# Tuning a minibinder against a rubrerythrin-like domain

Our target is a bacterial protein containing a rubrerythrin diiron-binding domain. The site we'll look at consists mainly of two helical stretches and an adjoining loop.

Here is the target: MKEDEPGILELLIRHELAIKQLYERYGVAFTEHKDFWQRLAEDEQRHADVLGTLRPEPSINRTLLQESQIKPQAIKLSIGYVESQAERAQKGNINLLQALSIAKDLESALLEKQFSKLSNVASKEMRAILMDLAIETERHRNAVVEMLNAQKQ

And here is our starting minibinder, 65 residues long: MSEEELEEIVRVLFVRLSNKKDGGYKRVMKELIEGDDEDIEEIKEKAEDEEEKFLYILLRLFRKV

Backbone model:
């Protein structure tokens, strides 16, 4: 095991920041909805900051690795996917319906739902923070779905 | 094939699947997280076309790295 490998918490933080960048690129590409995308990007920064408050927890990476089905490779692949979509948006190779569909998928909370499976090993504070992230992600998904439905009308 | 080449191919196919199918990100992530390395017949049942089948096979190689 390499000592220089980022732990799962750090990968989750990087994941939030990658999504922030994607939403910033969408705000630039889809100026009619700039405020919508910018608010989502600001929330992703806040999520990264809140996850950062867990760094002092002595067993956070072990707990996440052992008590969830989340593997570092899955987070790394997701980060790469998000970065590729950000490049696509920067090049103008995406329309609004496609961007909303991608955001809907990302906000499906696949990774965050694994946090609710952390049982008695995680501290109450750690579980509360992670559960709040899952709730916020669901709220984002609902907002994206509402926007998507409005565009189809 | 190098590890870097495998990762690039997986990333490209991931994006391509997402562009073709609503929910493509979710399908890929579920396969990566929940897929059974030893159940190749599961891939035939889950994949809707040959490109998706190929991607799921590559994902099982990828997560072993």

Every structure and every effect on binding you'll see is a computer prediction, and none is measured. Mutations are always in the binder, and each design is made from the baseline, the best design up to that point.

## L to S at position 32

We begin on the binder's second helix, where L32 rests against the target's A74. Relative to the baseline, serine sharply reduces predicted binding. No reliable pose emerges, perhaps because a small polar side chain leaves a greasy spot uncovered.

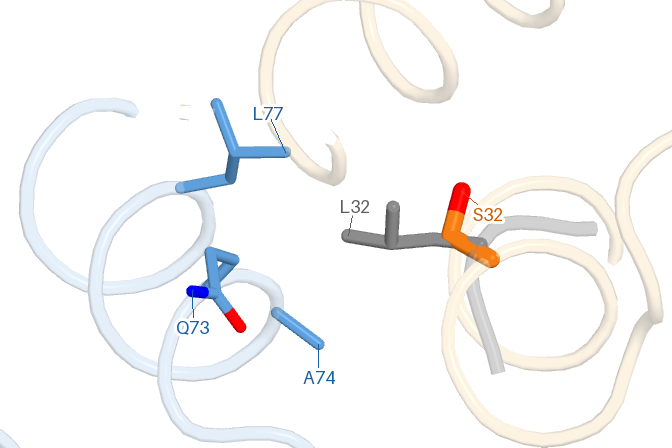
L to S at position 32 near target Q73, A74 and L77, with the old side chain gray, the new one orange and target residues blue. Throughout, dashed lines are the polar contacts of just the one model drawn; the description keeps to bonds found in a majority of the models.

## Y to V at position 25

Y25, on the same helix, hydrogen bonds to the target's S78 and lies against S78, Y81, D105 and L106. Valine appears highly detrimental to predicted binding. The binder has no dependable placement, plausibly because valine lacks both the hydroxyl and the reach to bridge the target's helices.

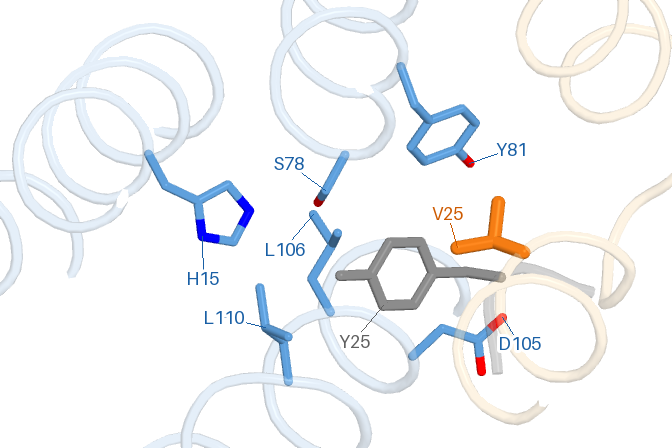
Y to V at position 25, among target S78, Y81, D105 and L106.

## F to Q at position 14

Over on the first helix, F14 covers the target's L77 and Y81. Changing it to glutamine greatly decreases the computed affinity. The pose becomes uncertain; a polar amide is probably a poor cover for this hydrophobic patch.

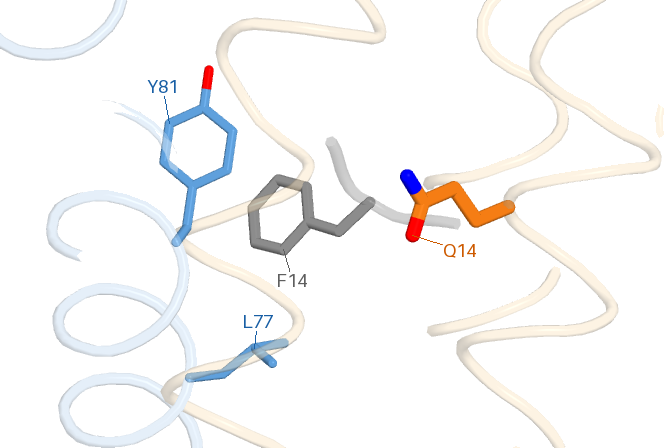
F to Q at position 14, overlaid on the baseline pose by target L77 and Y81.

## L to D at position 32

We return to L32 and its contact with the target's A74. The predicted consequence of aspartate is a clear loss in complex formation. The binder adopts a different pose, in which D32 makes no lasting target contact. Burying a carboxylate against alanine would be costly, which may explain the move.

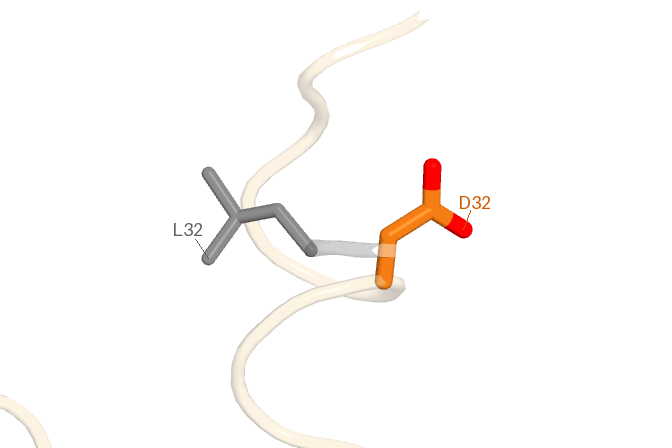
L to D at position 32, with the baseline binder overlaid on the new pose.

## Y to N at position 25

Now asparagine replaces the tyrosine that spans the target's S78, Y81, D105 and L106. This lowers predicted binding dramatically, and no trustworthy pose remains. Asparagine can hydrogen bond, so that ability seems insufficient without tyrosine's length and broad ring.

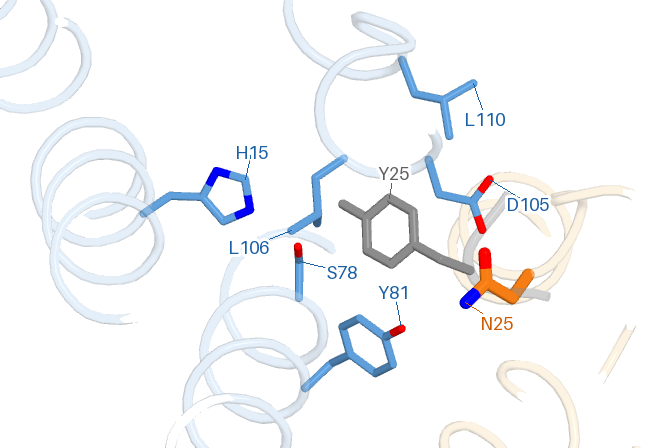
Y to N at position 25, overlaid on the baseline pose by target S78, Y81, D105 and L106.

## N to Y at position 19, V to M at 28, L to N at 32, F to V at 62

Before these mutations, N19 hydrogen bonds to the target's R88, L32 meets A74, and F62, on the fourth helix, meets Q73. V28 has no regular target partner. The combination looks very harmful to modelled binding, and the pose is unresolved. Another polar residue at 32 is a suspect, but we can't separate the effects.

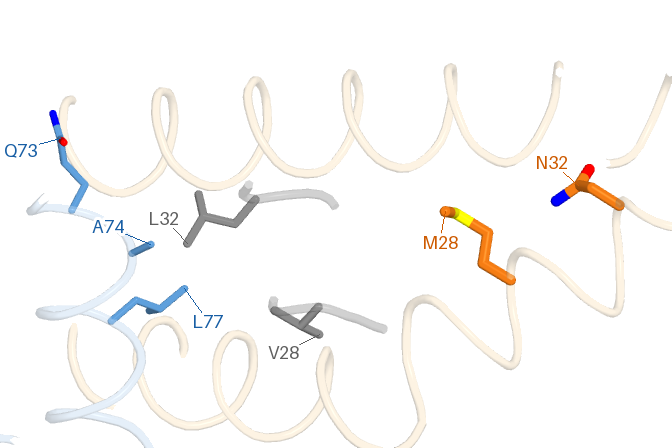
L to N at position 32 and V to M at 28, overlaid on the baseline pose by target Q73, A74 and L77.

## G to V at position 23, Y to Q at 25, L to Q at 32, F to V at 62

G23, in a binder loop, makes a backbone hydrogen bond with the target's D105, while Y25, L32 and F62 contact S78, A74 and Q73 respectively. Together the mutations cut expected affinity steeply, leaving no convincing pose. Two sensitive positions change at once, and valine may also strain a turn that glycine accommodates.

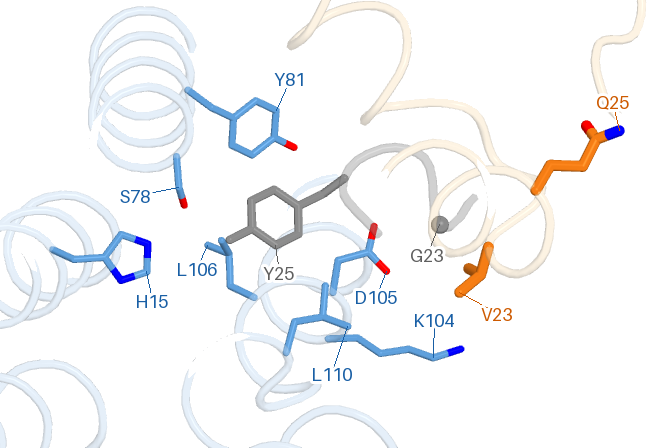
Y to Q at position 25 and G to V at 23, overlaid on the baseline pose by target S78, Y81 and D105.

## F to R at position 14, S to A at 18, M to I at 29, F to Y at 62

Here F14 covers the target's L77 and Y81, S18 hydrogen bonds to Y81, M29 touches A74 and S78, and F62 touches Q73. The prediction for this set is a large loss of binding, with no settled pose. A charge on the hydrophobic patch could be responsible, as could the missing serine hydroxyl, but nothing is isolated.

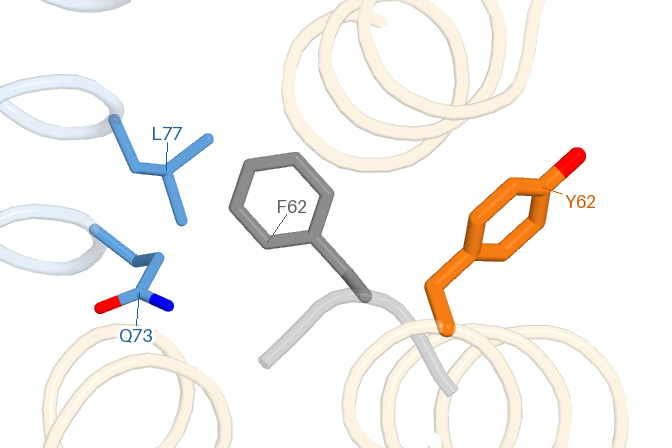
F to Y at position 62, overlaid on the baseline pose by target Q73 and L77.

## N to P at position 19, Y to H at 25, K to S at 26, F to Y at 62

N19 bonds to the target's R88, Y25 bridges its helices, K26 lies along D105 and S108, and F62 meets Q73. This design's predicted binding falls far below the baseline, and its placement is unreliable. Proline may disrupt the first helix, and the tyrosine at 25 is gone, so we learn little about the other mutations.

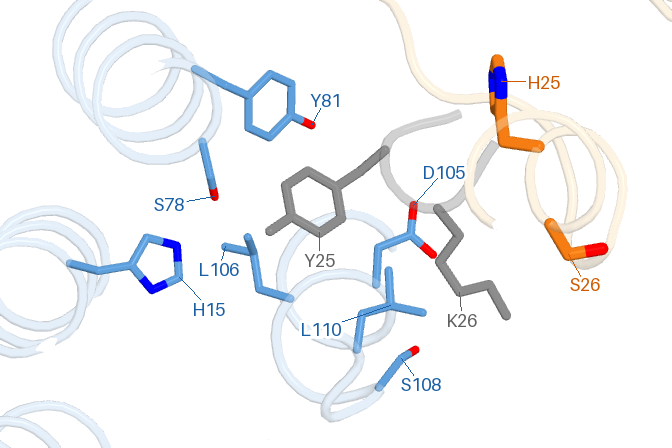
Y to H at position 25 and K to S at 26, overlaid on the baseline pose by target S78, Y81, D105 and S108.

## R to Q at position 11, F to Y at 14, V to A at 15, L to F at 59

Of these residues, only F14 firmly contacts the target, at L77 and Y81. V15 grazes Y81 and S84, L59 grazes L77, and R11 has no consistent partner. The set appears strongly unfavorable for predicted binding. No credible pose results, and the original contacts don't tell us which mutation matters.

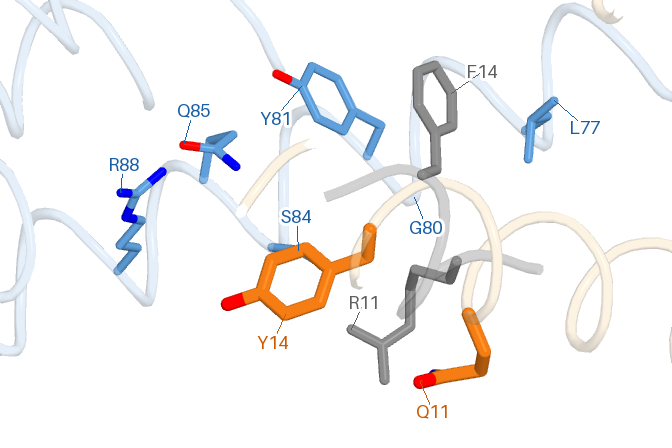
F to Y at position 14 and R to Q at 11, near target L77, G80, Y81 and S84.

## L to A at position 59

L59, on the fourth helix, only brushes the target's L77. Alanine here decreases the computed affinity severely. The pose shifts, and A59 keeps no stable target contact. So small a lost contact hardly explains this; the leucine may instead support the binder's own fold.

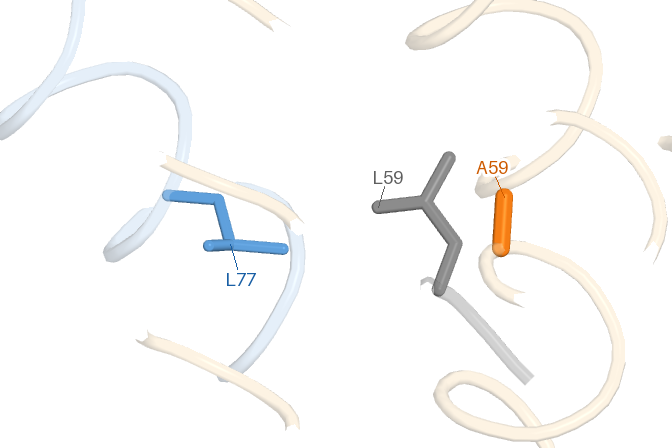
L to A at position 59, near target L77.

## L to M at position 32

Next, methionine replaces the leucine resting on the target's A74. The predicted consequence is a gain in complex formation, and this becomes our baseline. M32 reaches Q73 and L77 as well as A74. Its long, flexible side chain probably spreads over more of the patch while keeping the nonpolar character that serine and aspartate lack.

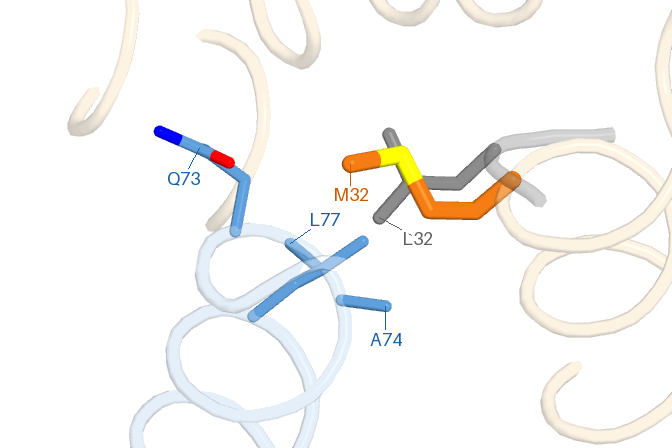
L to M at position 32, against target Q73, A74 and L77.

## Y to H at position 25

With M32 in place, histidine alone replaces the tyrosine that bonds to the target's S78 and touches Y81, D105 and L106. Predicted binding drops far below the baseline, with no secure pose. A ring as such is apparently not enough: histidine is shorter and more polar, and probably can't fill the same space.

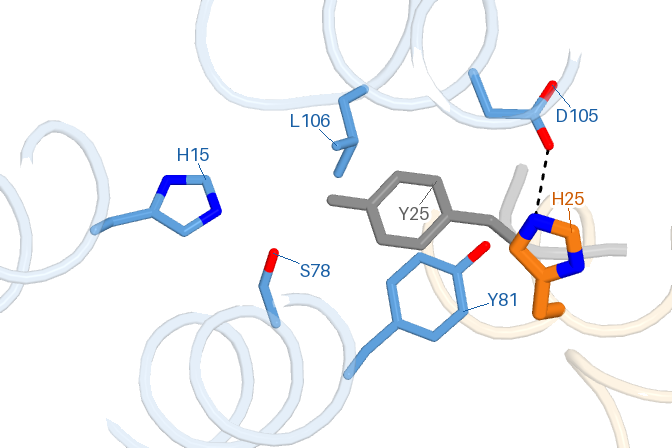
Y to H at position 25, near target S78, Y81, D105 and L106.

## F to Y at position 62

In the current baseline, F62 lies against the target's Q73 and L77. Tyrosine appears beneficial to predicted binding, and we carry it forward with M32. Y62 keeps those contacts, adds K71 and A74, and makes a backbone hydrogen bond with K71. A polar-tipped ring seems well suited to this edge of the patch. The same mutation featured in two losing combinations, which shows how a group can hide a useful member.

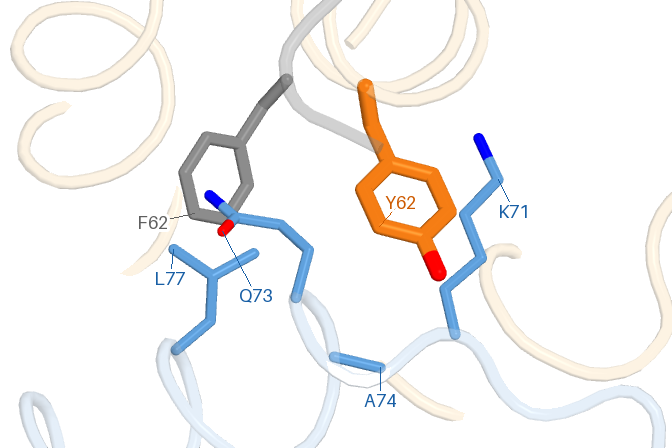
F to Y at position 62, beside target K71, Q73, A74 and L77.

## V to I at position 10, D to N at 22, Y to V at 25, M to I at 29

V10 touches the target's L77, D22 hydrogen bonds to S101, Y25 bonds to S78 and, through the backbone, D105, and M29 meets S78 and L111. These mutations greatly decrease expected affinity, and the pose is again doubtful. Valine at 25 was very damaging alone, so it could account for the result.

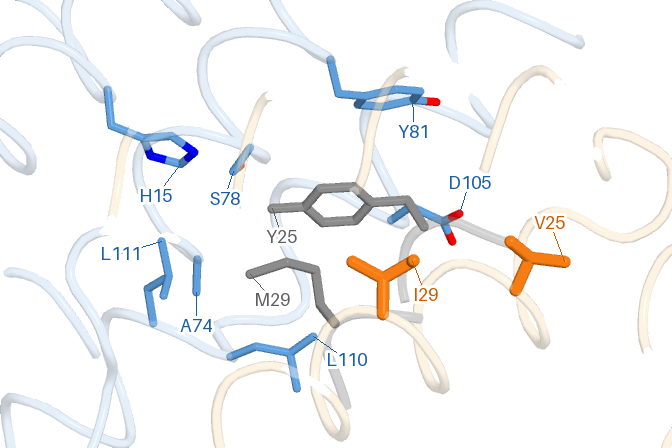
Y to V at position 25 and M to I at 29, overlaid on the baseline pose by target S78, Y81, D105 and L111.

## V to L at position 10

V10, on the first helix, sits against the target's L77. With leucine, the prediction shows essentially no difference in binding, so we keep the baseline. L10 still meets L77. Elsewhere, the binder's E3 and E7 gain salt bridges to target K76 and R11 reaches G80, while I33 loses Q114. Either hydrophobic side chain seems to serve here.

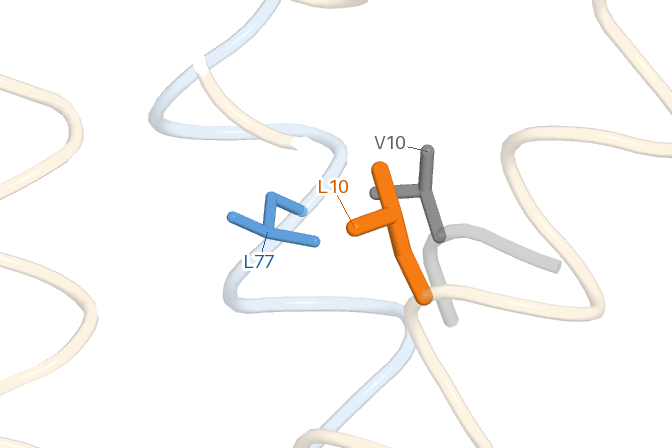
V to L at position 10 by target L77, with the baseline binder overlaid on the new pose.

## E to R at position 7, F to M at 14, N to D at 19, K to S at 26

E7 has no persistent target contact, F14 covers the target's L77 and Y81, N19 now hydrogen bonds to Q85, and K26 touches S108. Together these mutations improve predicted binding, and all join the baseline.

R7 lies along the target's K76 and L77, despite sharing K76's charge. M14 retains L77 and Y81, suggesting that this position needs a nonpolar side chain more than a ring. D19 forms a salt bridge with R88, and S26 hydrogen bonds to D105 and S108. The binder's E3 also pairs with K76, and R11 settles against G80 and Y81. Better polar pairing around a preserved hydrophobic center is a plausible explanation, though no single mutation can take the credit.

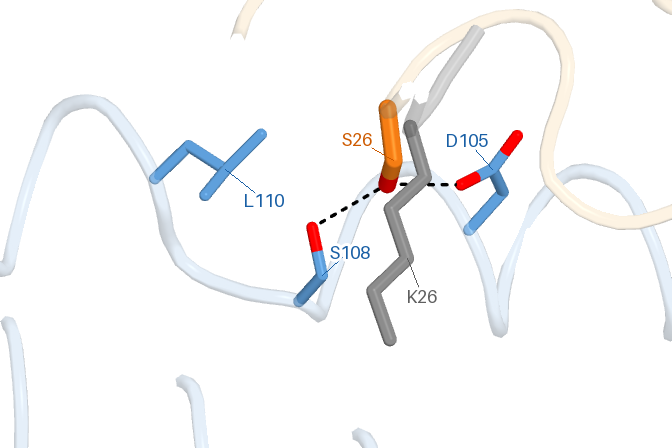
K to S at position 26, near target D105, S108 and L110.

## R to I at position 63

R63, on the fourth helix, sits close to the target's K71, another positive charge. Isoleucine appears inconsequential for predicted binding, so the baseline stands. I63 leans on K71 and the binder's M29 gains L110, but M32 loses Q73 and I33 loses Q114. Any relief from repulsion may be offset by those losses.

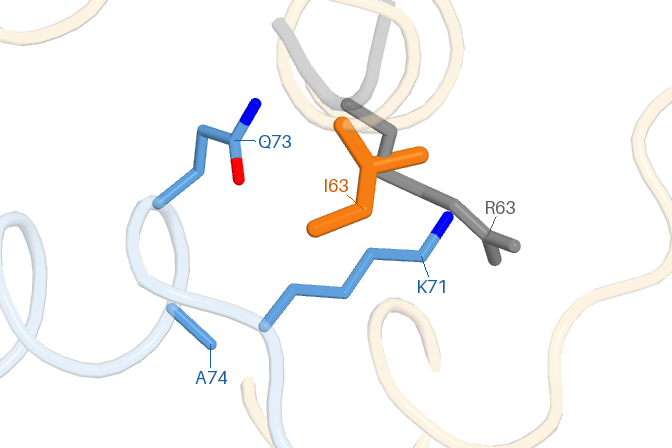
R to I at position 63, near target K71, Q73 and A74.

## What this target wants

The best design overall carries R7, M14, D19, S26, M32 and Y62. It has a confidently modelled interface and is predicted to bind far better than the start.

Here is its sequence: MSEEELREIVRVLMVRLSDKKDGGYSRVMKEMIEGDDEDIEEIKEKAEDEEEKFLYILLRLYRKV

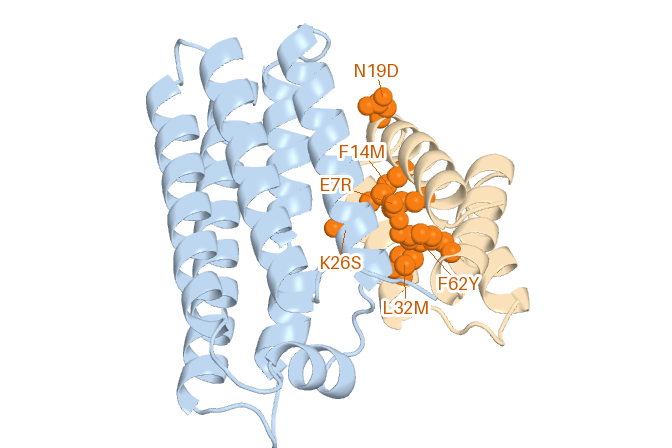
The final complex, with the target pale blue, the binder pale orange and the side chains that differ from the start as orange spheres.

The predictions favor a hydrophobic center over the target's A74, L77 and Y81. On the binder, that means valine or leucine at 10, a sizeable nonpolar residue at 14, methionine at 32 and tyrosine at 62, with M29 and I33 extending the contact toward target L110 and L111. They strongly favor tyrosine at 25, bridging the target's helices and hydrogen bonding to S78.

Around that center, the best model pairs binder E3 with target K76, S18 with Y81, D19 with R88, and S26 with D105 and S108, although none of these pairs is tested alone. The predictions argue against replacing Y25, putting polar side chains at 14 or 32, or trimming L59 to alanine, however little of the target it touches.